The target is an AIG2-like gamma-glutamyl cyclotransferase from Alkalimonas, possibly a single domain of it.

Target sequence: MVSLTLWLLWLWWPAPFFFTPDESVEYQQPSYQLFAYGTLRNRFVRKLVTGGDVKVTVDELAGFEREGLNIVANEAAVTVGVRMQVSKRQMQRLDRYERLGLRYCRFQVFLTSGEQAWVYQRLNGEGCEQQQQ

Starting antibody Fv, with VH and VL each numbered sequentially: VH: QVQLKQSGPGLVQPSQSLSITCTVSGFSLTIAHIHWVRQSPGKGLEWLGVIFANGKGEYNTPFTSRLSINKDNSKSQVFFKMNSLQSNDTAIYYCARGGIPNQFALAYWGQGTLVTVSA VL: DILLTQSPVILSVSPGERVSFSCRASQSVGNNLHWYQQRTNGSPRLLIKYASTLNSGIPSRFSGSGSGTDFTLSINSVESEDIADYYCQQDENSLSTFGAGTKLELK

Here is the predicted structure of the unmutated complex.
Amino acid sequence: MVSLTLWLLWLWWPAPFFFTPDESVEYQQPSYQLFAYGTLRNRFVRKLVTGGDVKVTVDELAGFEREGLNIVANEAAVTVGVRMQVSKRQMQRLDRYERLGLRYCRFQVFLTSGEQAWVYQRLNGEGCEQQQQ
Amino acid sequence: QVQLKQSGPGLVQPSQSLSITCTVSGFSLTIAHIHWVRQSPGKGLEWLGVIFANGKGEYNTPFTSRLSINKDNSKSQVFFKMNSLQSNDTAIYYCARGGIPNQFALAYWGQGTLVTVSA
Amino acid sequence: DILLTQSPVILSVSPGERVSFSCRASQSVGNNLHWYQQRTNGSPRLLIKYASTLNSGIPSRFSGSGSGTDFTLSINSVESEDIADYYCQQDENSLSTFGAGTKLELK
Repeated sequence: MVSLTLWLLWLWWPAPFFFTPDESVEYQQPSYQLFAYGTLRNRFVRKLVTGGDVKVTVDELAGFEREGLNIVANEAAVTVGVRMQVSKRQMQRLDRYERLGLRYCRFQVFLTSGEQAWVYQRLNGEGCEQQQQ
Repeated sequence: QVQLKQSGPGLVQPSQSLSITCTVSGFSLTIAHIHWVRQSPGKGLEWLGVIFANGKGEYNTPFTSRLSINKDNSKSQVFFKMNSLQSNDTAIYYCARGGIPNQFALAYWGQGTLVTVSA
Repeated sequence: DILLTQSPVILSVSPGERVSFSCRASQSVGNNLHWYQQRTNGSPRLLIKYASTLNSGIPSRFSGSGSGTDFTLSINSVESEDIADYYCQQDENSLSTFGAGTKLELK
């Protein structure tokens, strides 16, 4: 109940539907794979943000540990999450939800399964410093 | 502290198999992808394949029929095996790891194993 | 497979000159392009990762730029220790590839 209220306030501040990622962000692929370790693990949140019922598979990201709604580099750690395939349009909606360039960056990783995925990290994190879209 | 040390034969007869062991230290093979790269005078650096943290291998297209990469997590060892060697397989063979263990940007390299395929 | 074409094959420069290395991909790799140096008798050394990010311990005279298909490695003032072969690598997908390399030599 309190968590839902705080999540709704977070969604509107700054409002993700008014946010547009920088023009340099390109959406060249017809689909993208995303690894989610935070709120997007929740089916209801995924459906609200992407506008569809996106299926997920459990996977792991090595070299990072989860801290709340963020990850930080730790060579000894593994972060458990889910990977999902999304359309170009769904990726654009996800970038708005995560406020790409304002609150989060994303970078590509090879998960422990060998699957390649995008992952969101708070700005100025280790992945953001090495690679960002 | 991250180290990759290689062992294996340096001289191989044509049509025989090459085996190189990469022994790692300072990290666990359960969290890292280990790559194999060779260098020859004619082709420079050539990516051969990777073994992912979960043990799945993926090989560069020309090598899929004759290359296998395996590992023993408990011994911290990765095993490179390539069959049917020819003279153009003469090269220095490297194992390597990313800076962050899930990356393909290879920050840590073994010392290399010179493999000469005799005529 | 993604082909990386490096040019020129050989660069000859005097100490202190600026030099640029070119790498062109056969299809877009985003910023999933890395640069390596290899000196004679040495293991490869990661210089630049993800097109423009300097690897830890690499001198600031090295820089990288580009995205998509066209990438450049630059040394703003060549030193004698920079004499080596330089390679680009892509990892847009799990079938990673290297370019054929560019040799840097002194005049």

All structures, and all rises and falls in binding, are computed estimates rather than measurements.

Round 1 tests VH Q103F/F104L with VL Y50H, and predicted affinity shows a large loss. In the starting template, VH Gln103 hydrogen-bonds to target Gln130, VH Phe104 packs against target Phe110, and VL Tyr50 rests on target Gln130 and Gln131. The changes remove a polar group and shrink two aromatic side chains, and the variant cannot be placed reliably.

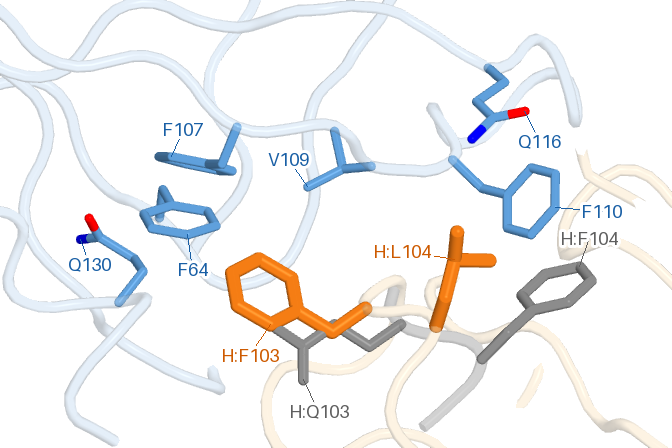
VH Q103F/F104L near target Phe110 and Gln130, with old side chains gray, new ones orange and target residues blue. The close-ups each come from a single predicted structure, whose polar contacts are dashed; the text goes by what most predictions agree on, which may be fewer bonds.

Round 2 puts VH A32F and VL N31K on the binder; computed affinity falls far below the template's. VH Ala32 in CDR-H1 has no steady target contact, and VL Asn31 in CDR-L1 only grazes target Gln131 and Gln132. No dependable pose emerges, which such sparse contacts do not explain.

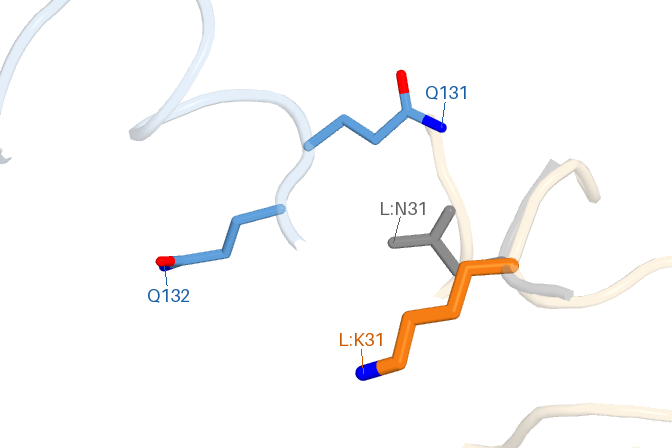
VL N31K laid onto the template's pose, near target Gln131 and Gln132.

For predicted binding, VH F104S with VL N31Y in round 3 is very harmful. Serine is too small and polar to cover target Phe110 as VH Phe104 does, while tyrosine adds bulk at the fringe of the site. Either could contribute, and the binding mode is unresolved.

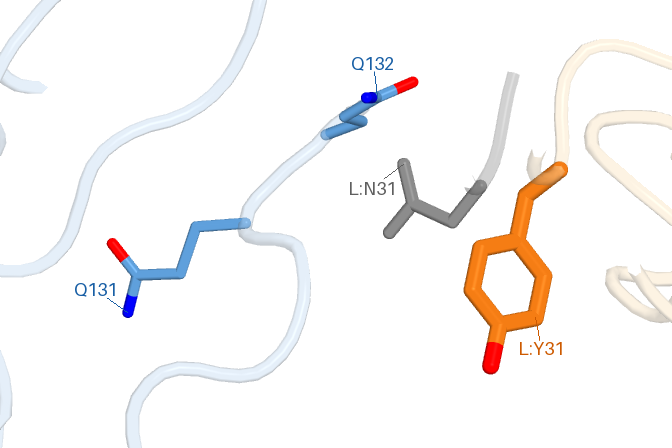
VL N31Y near target Gln131 and Gln132.

With VH P101Y/Y108R and VL D91N in round 4, the binder is expected to grip the target far worse. In CDR-H3, VH Pro101 sits against target Gly63, whereas tyrosine reaches target Phe64, Phe107, Gln121 and Gln132 and hydrogen-bonds to Gln121. However, the pose shifts, VL Tyr50 leaves target Gln130 and Gln131, and the other changed positions lose their faint contacts. One side chain can touch more while the whole design fares worse.

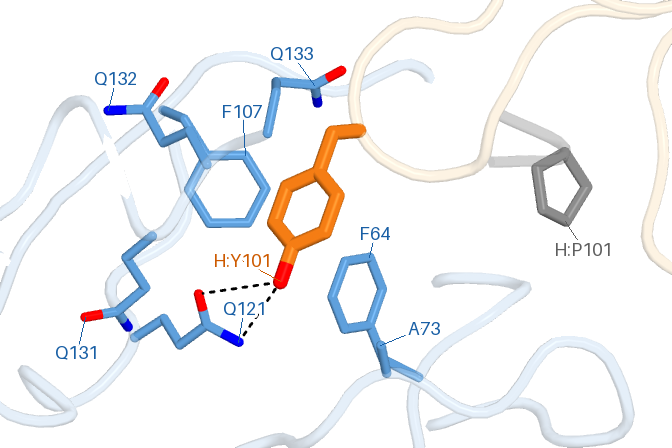
VH P101Y with the old binder laid onto the new pose, near target Phe64, Phe107 and Gln121.

In round 5, modelled engagement by the VH A53L/I100L/F104Y variant wanes sharply. In the template, VH Ala53 lies against target Thr112, VH Ile100 against Gly63 and Phe64, and VH Phe104 against Phe110. The changes look mild, but their altered shapes may fit these surfaces poorly; the variant has no trustworthy pose to check.

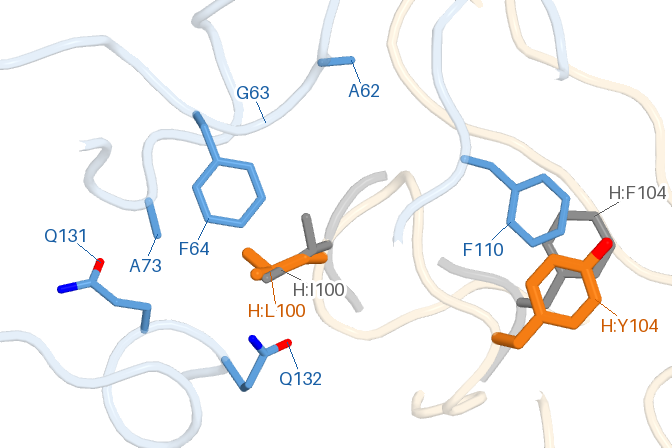
VH I100L/F104Y near target Gly63, Phe64 and Phe110.

Following VH I31T and VL D91S in round 6, the binder is predicted to bind more strongly. VH Thr31, branched like isoleucine, keeps the packing on target Val78. In CDR-L3, VL Ser91 brushes target Phe110 as aspartate did, and now Gln116 too. Removing a charge beside an aromatic ring may help, though the contacts change too little to settle this. Both changes enter the template.

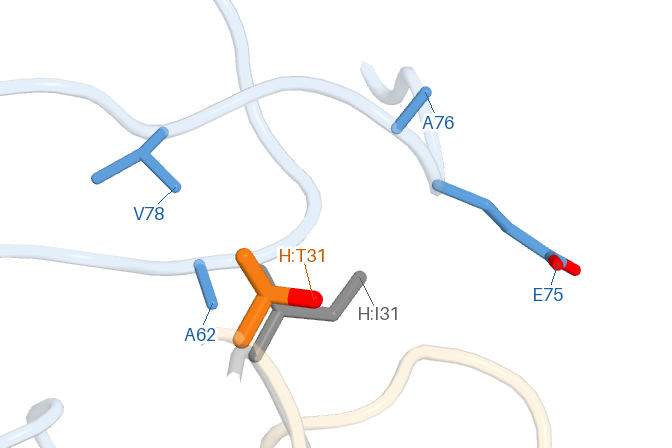
VH I31T near target Glu75 and Val78.

Round 7 tests VH R97K/I100N with VL K49L, and predicted affinity drops steeply. VH Arg97 forms a salt bridge with target Glu75, and lysine keeps the charge but has less reach and fewer hydrogen-bonding options. VH Ile100 here packs on target Gly63, Phe64, Gln132 and Gln133, while framework VL Lys49 skims the last two. The variant's placement is too uncertain to show which change matters.

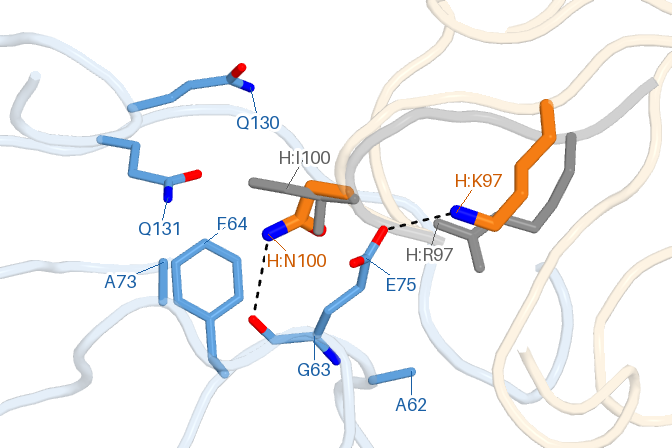
VH R97K/I100N near target Gly63, Phe64 and Glu75.

Round 8 puts VH G99V/N102G/F104M on the binder; computed affinity decreases greatly. VH Asn102 packs on target Leu61 and hydrogen-bonds to the backbone of Ala62, using a side chain that glycine lacks. Valine adds bulk near target Glu75, and methionine replaces the ring facing Phe110. With CDR-H3 so altered, no convincing pose is found.

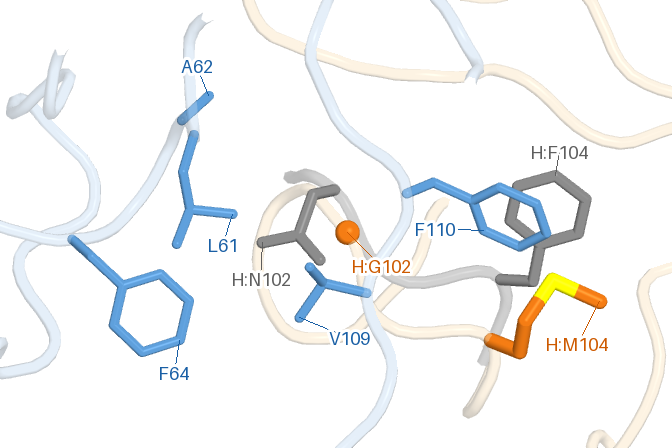
VH N102G/F104M near target Leu61, Ala62 and Phe110.

For predicted binding, VH F52L/N54D with VL S91T in round 9 is highly detrimental. In CDR-H2, VH Phe52 covers target Gly114, while VH Asn54 packs on Ser113 and makes a backbone-to-backbone hydrogen bond with Thr112. A smaller side chain and a new negative charge may suit this turn poorly, and threonine adds a methyl group near target Phe110. The variant's pose remains undetermined.

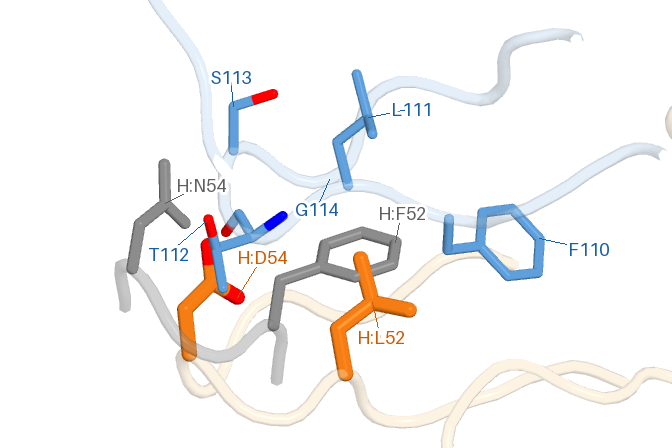
VH F52L/N54D near target Thr112, Ser113 and Gly114.

With VH E58L/I100K and VL E92Q in round 10, the binder is expected to grip the target better. VH Lys100 trades isoleucine's packing for a hydrogen bond to the backbone of target Gln133. VL Gln92 keeps its backbone hydrogen bond to target Gln116, and VH position 58 stays out of steady contact.

Elsewhere, VH Asn102 gains packing on target Val109 and a backbone-to-backbone hydrogen bond with Phe110, and VL Asn32 bonds to target Gln108, although VH Thr31 leaves Val78. The binder also becomes more positive, which may suit a site containing target Glu75. All three changes join the template.

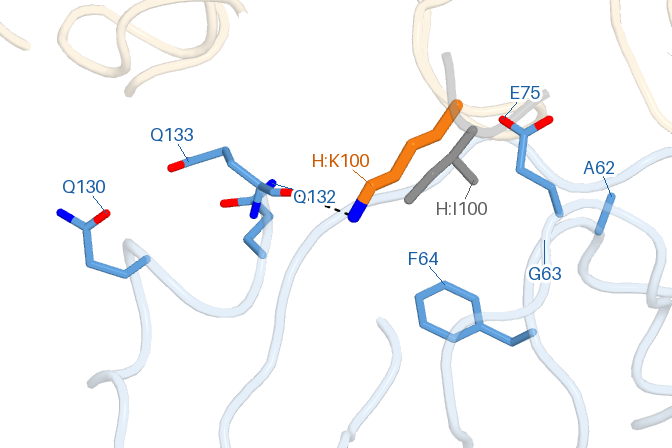
VH I100K near target Phe64, Glu75 and Gln133.

In round 11, modelled engagement by the variant with VH A32F/Q103E and VL N31K weakens greatly. VH Gln103 and VL Asn31 only graze target Gln132, and VH Ala32 has no steady partner. As in round 2, no reliable pose appears. Phenylalanine might crowd the binder's own loops, but the contacts offer no explanation.

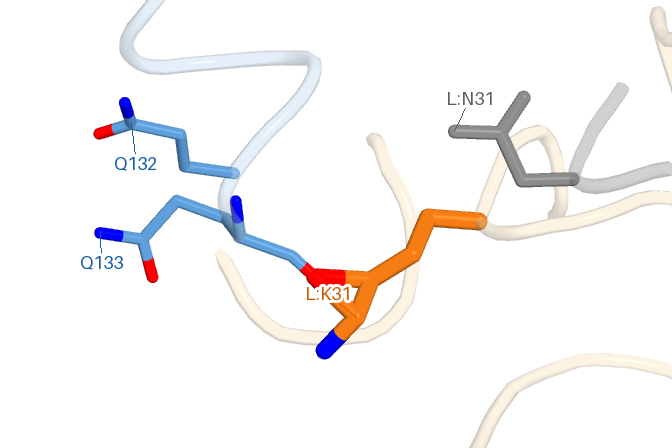
VL N31K near target Gln132 and Gln133.

Following VH N54R/F104V and VL Y50Q in round 12, the binder is predicted to bind far more weakly. Arginine puts a long, charged side chain where VH Asn54 meets target Thr112 and Ser113, and valine offers Phe110 less surface. VL Tyr50 has only marginal contacts to lose, with target Gln132 and Gln133. The variant cannot be positioned with confidence.

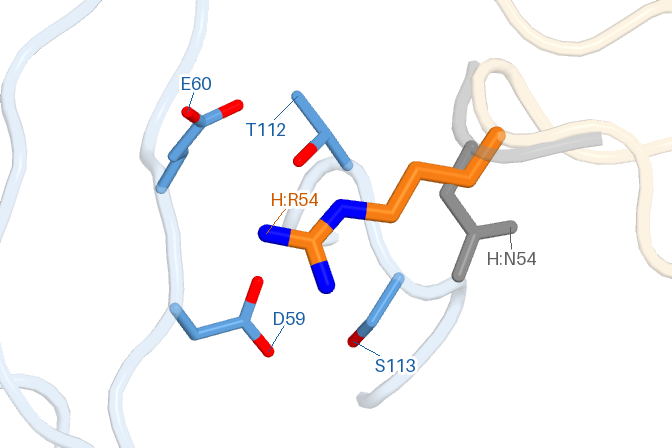
VH N54R near target Thr112 and Ser113.

Round 13 tests VH N102G with VL N31K, and predicted affinity declines. VH Gly102 keeps the backbone bond with target Phe110 but loses the packing on Leu61 and Val109 and the hydrogen bond to Ala62, suggesting that the asparagine side chain matters. VL Lys31 merely brushes target Glu129 in place of Gln132. VL Ser91 also loses its packing on target Phe110, and VL Ser94 its bond to the Gly114 backbone.

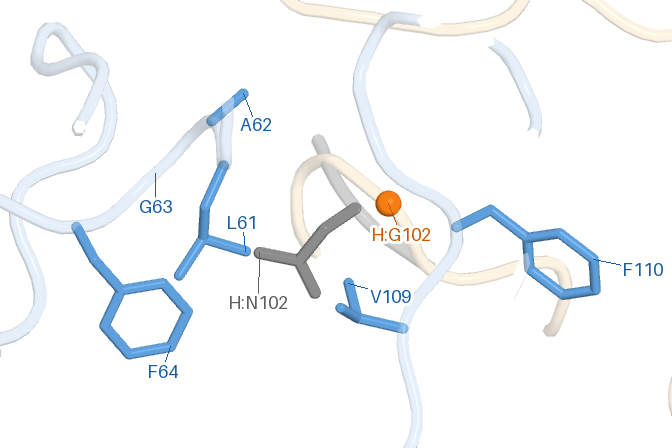
VH N102G near target Leu61, Ala62, Val109 and Phe110.

Round 14 puts VH G99A and VL G30I/Y50I on the binder; computed affinity increases relative to the template. VL Gly30 has no steady contact, whereas isoleucine packs on target Trp118, a natural partner for a hydrophobic side chain. VH Ala99 and VL Ile50 remain peripheral, near target Glu75 and Gln132 respectively. VH Lys100 gains a salt bridge with Glu75, while VH His33 loses its bond to the target's Phe110 backbone. The new packing and charge pairing plausibly outweigh that loss, and all three changes are carried forward.

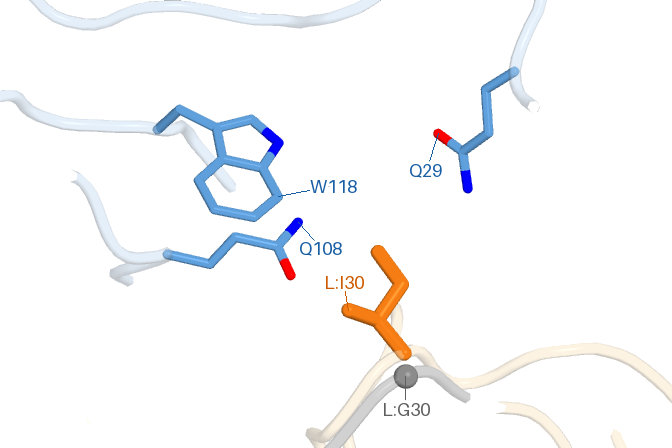
VL G30I near target Gln108 and Trp118.

For predicted binding, VH F52Y/F104P with VL S91G in round 15 is severely harmful. VH Tyr52 still covers target Ser113 and Gly114, and VH Pro104 still touches Phe110. However, VL Gly91 only skims Phe110, where serine packs, and VL Ser94 loses its bond to the target's Gly114 backbone. Proline may also distort CDR-H3.

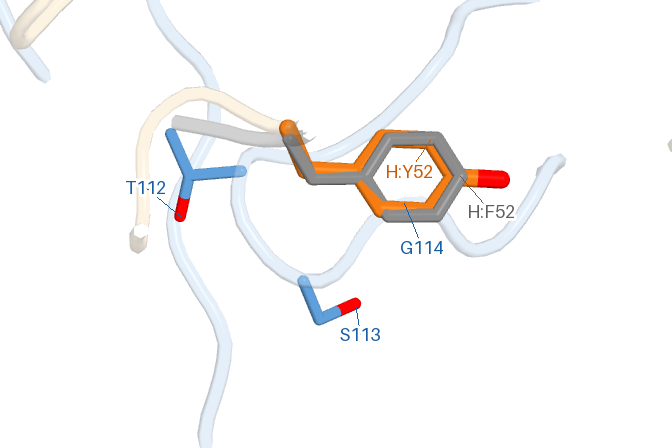
VH F52Y near target Ser113 and Gly114.

With VH F104L and VL S94Q in round 16, the binder is expected to grip the target much worse. VH Leu104 still meets target Phe110, and VL Gln94 keeps the bond to the Gly114 backbone. Yet VL positions 91 and 94 both stop packing on Phe110, and VH Ala53 loses its backbone bond with target Thr112. The enclosure around Phe110 appears to loosen.

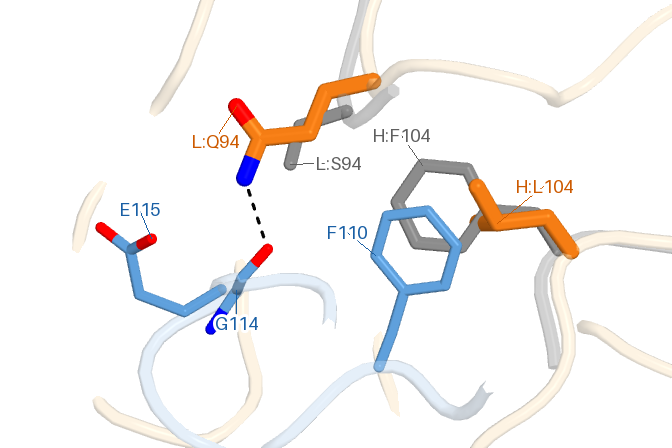
VH F104L and VL S94Q near target Phe110 and Gly114.

The best design is the round 14 template, carrying VH I31T/E58L/G99A/I100K and VL G30I/Y50I/D91S/E92Q. Its interface is confidently modelled, and its predicted binding is far better than the starting design's.

Final sequence: VH: QVQLKQSGPGLVQPSQSLSITCTVSGFSLTTAHIHWVRQSPGKGLEWLGVIFANGKGLYNTPFTSRLSINKDNSKSQVFFKMNSLQSNDTAIYYCARGAKPNQFALAYWGQGTLVTVSA VL: DILLTQSPVILSVSPGERVSFSCRASQSVINNLHWYQQRTNGSPRLLIKIASTLNSGIPSRFSGSGSGTDFTLSINSVESEDIADYYCQQSQNSLSTFGAGTKLELK

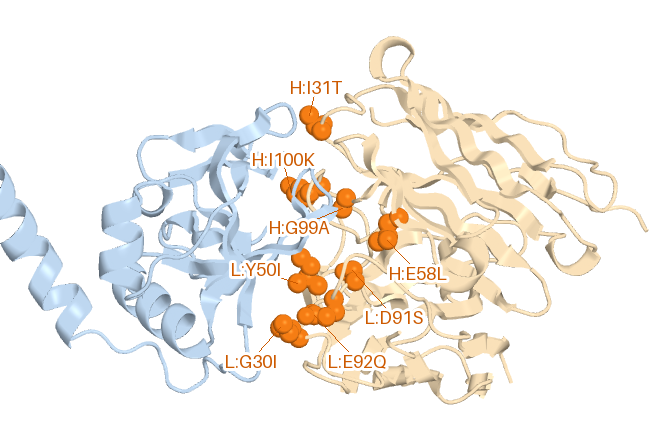
The whole final complex, with the target pale blue, the binder pale orange and side chains that differ from the start as orange spheres.

The predictions favor enclosing target Phe110 with an aromatic VH Phe104 and small serines at VL 91 and 94. Every variant replacing Phe104 fares much worse, though each carries other changes too. They also favor hydrogen bonds to the target's backbone: VH His33 to Leu111, VH Ala53 and Asn54 to Thr112, VL Ser94 to Gly114, and a compact, polar VH Asn102 to Ala62 and Phe110. Around these, the preferred design has aromatic VH Phe52 over target Gly114, positive VH Arg97 and Lys100 at Glu75, hydrophobic VL Ile30 on Trp118, and polar VL Asn32 at Gln108.

The computed results argue against stripping the side chain from VH 102, charging VH 54, or adding bulk at VH 32, VH 101 or VL 31. Since no round isolates a single change, these preferences are inferences from combinations.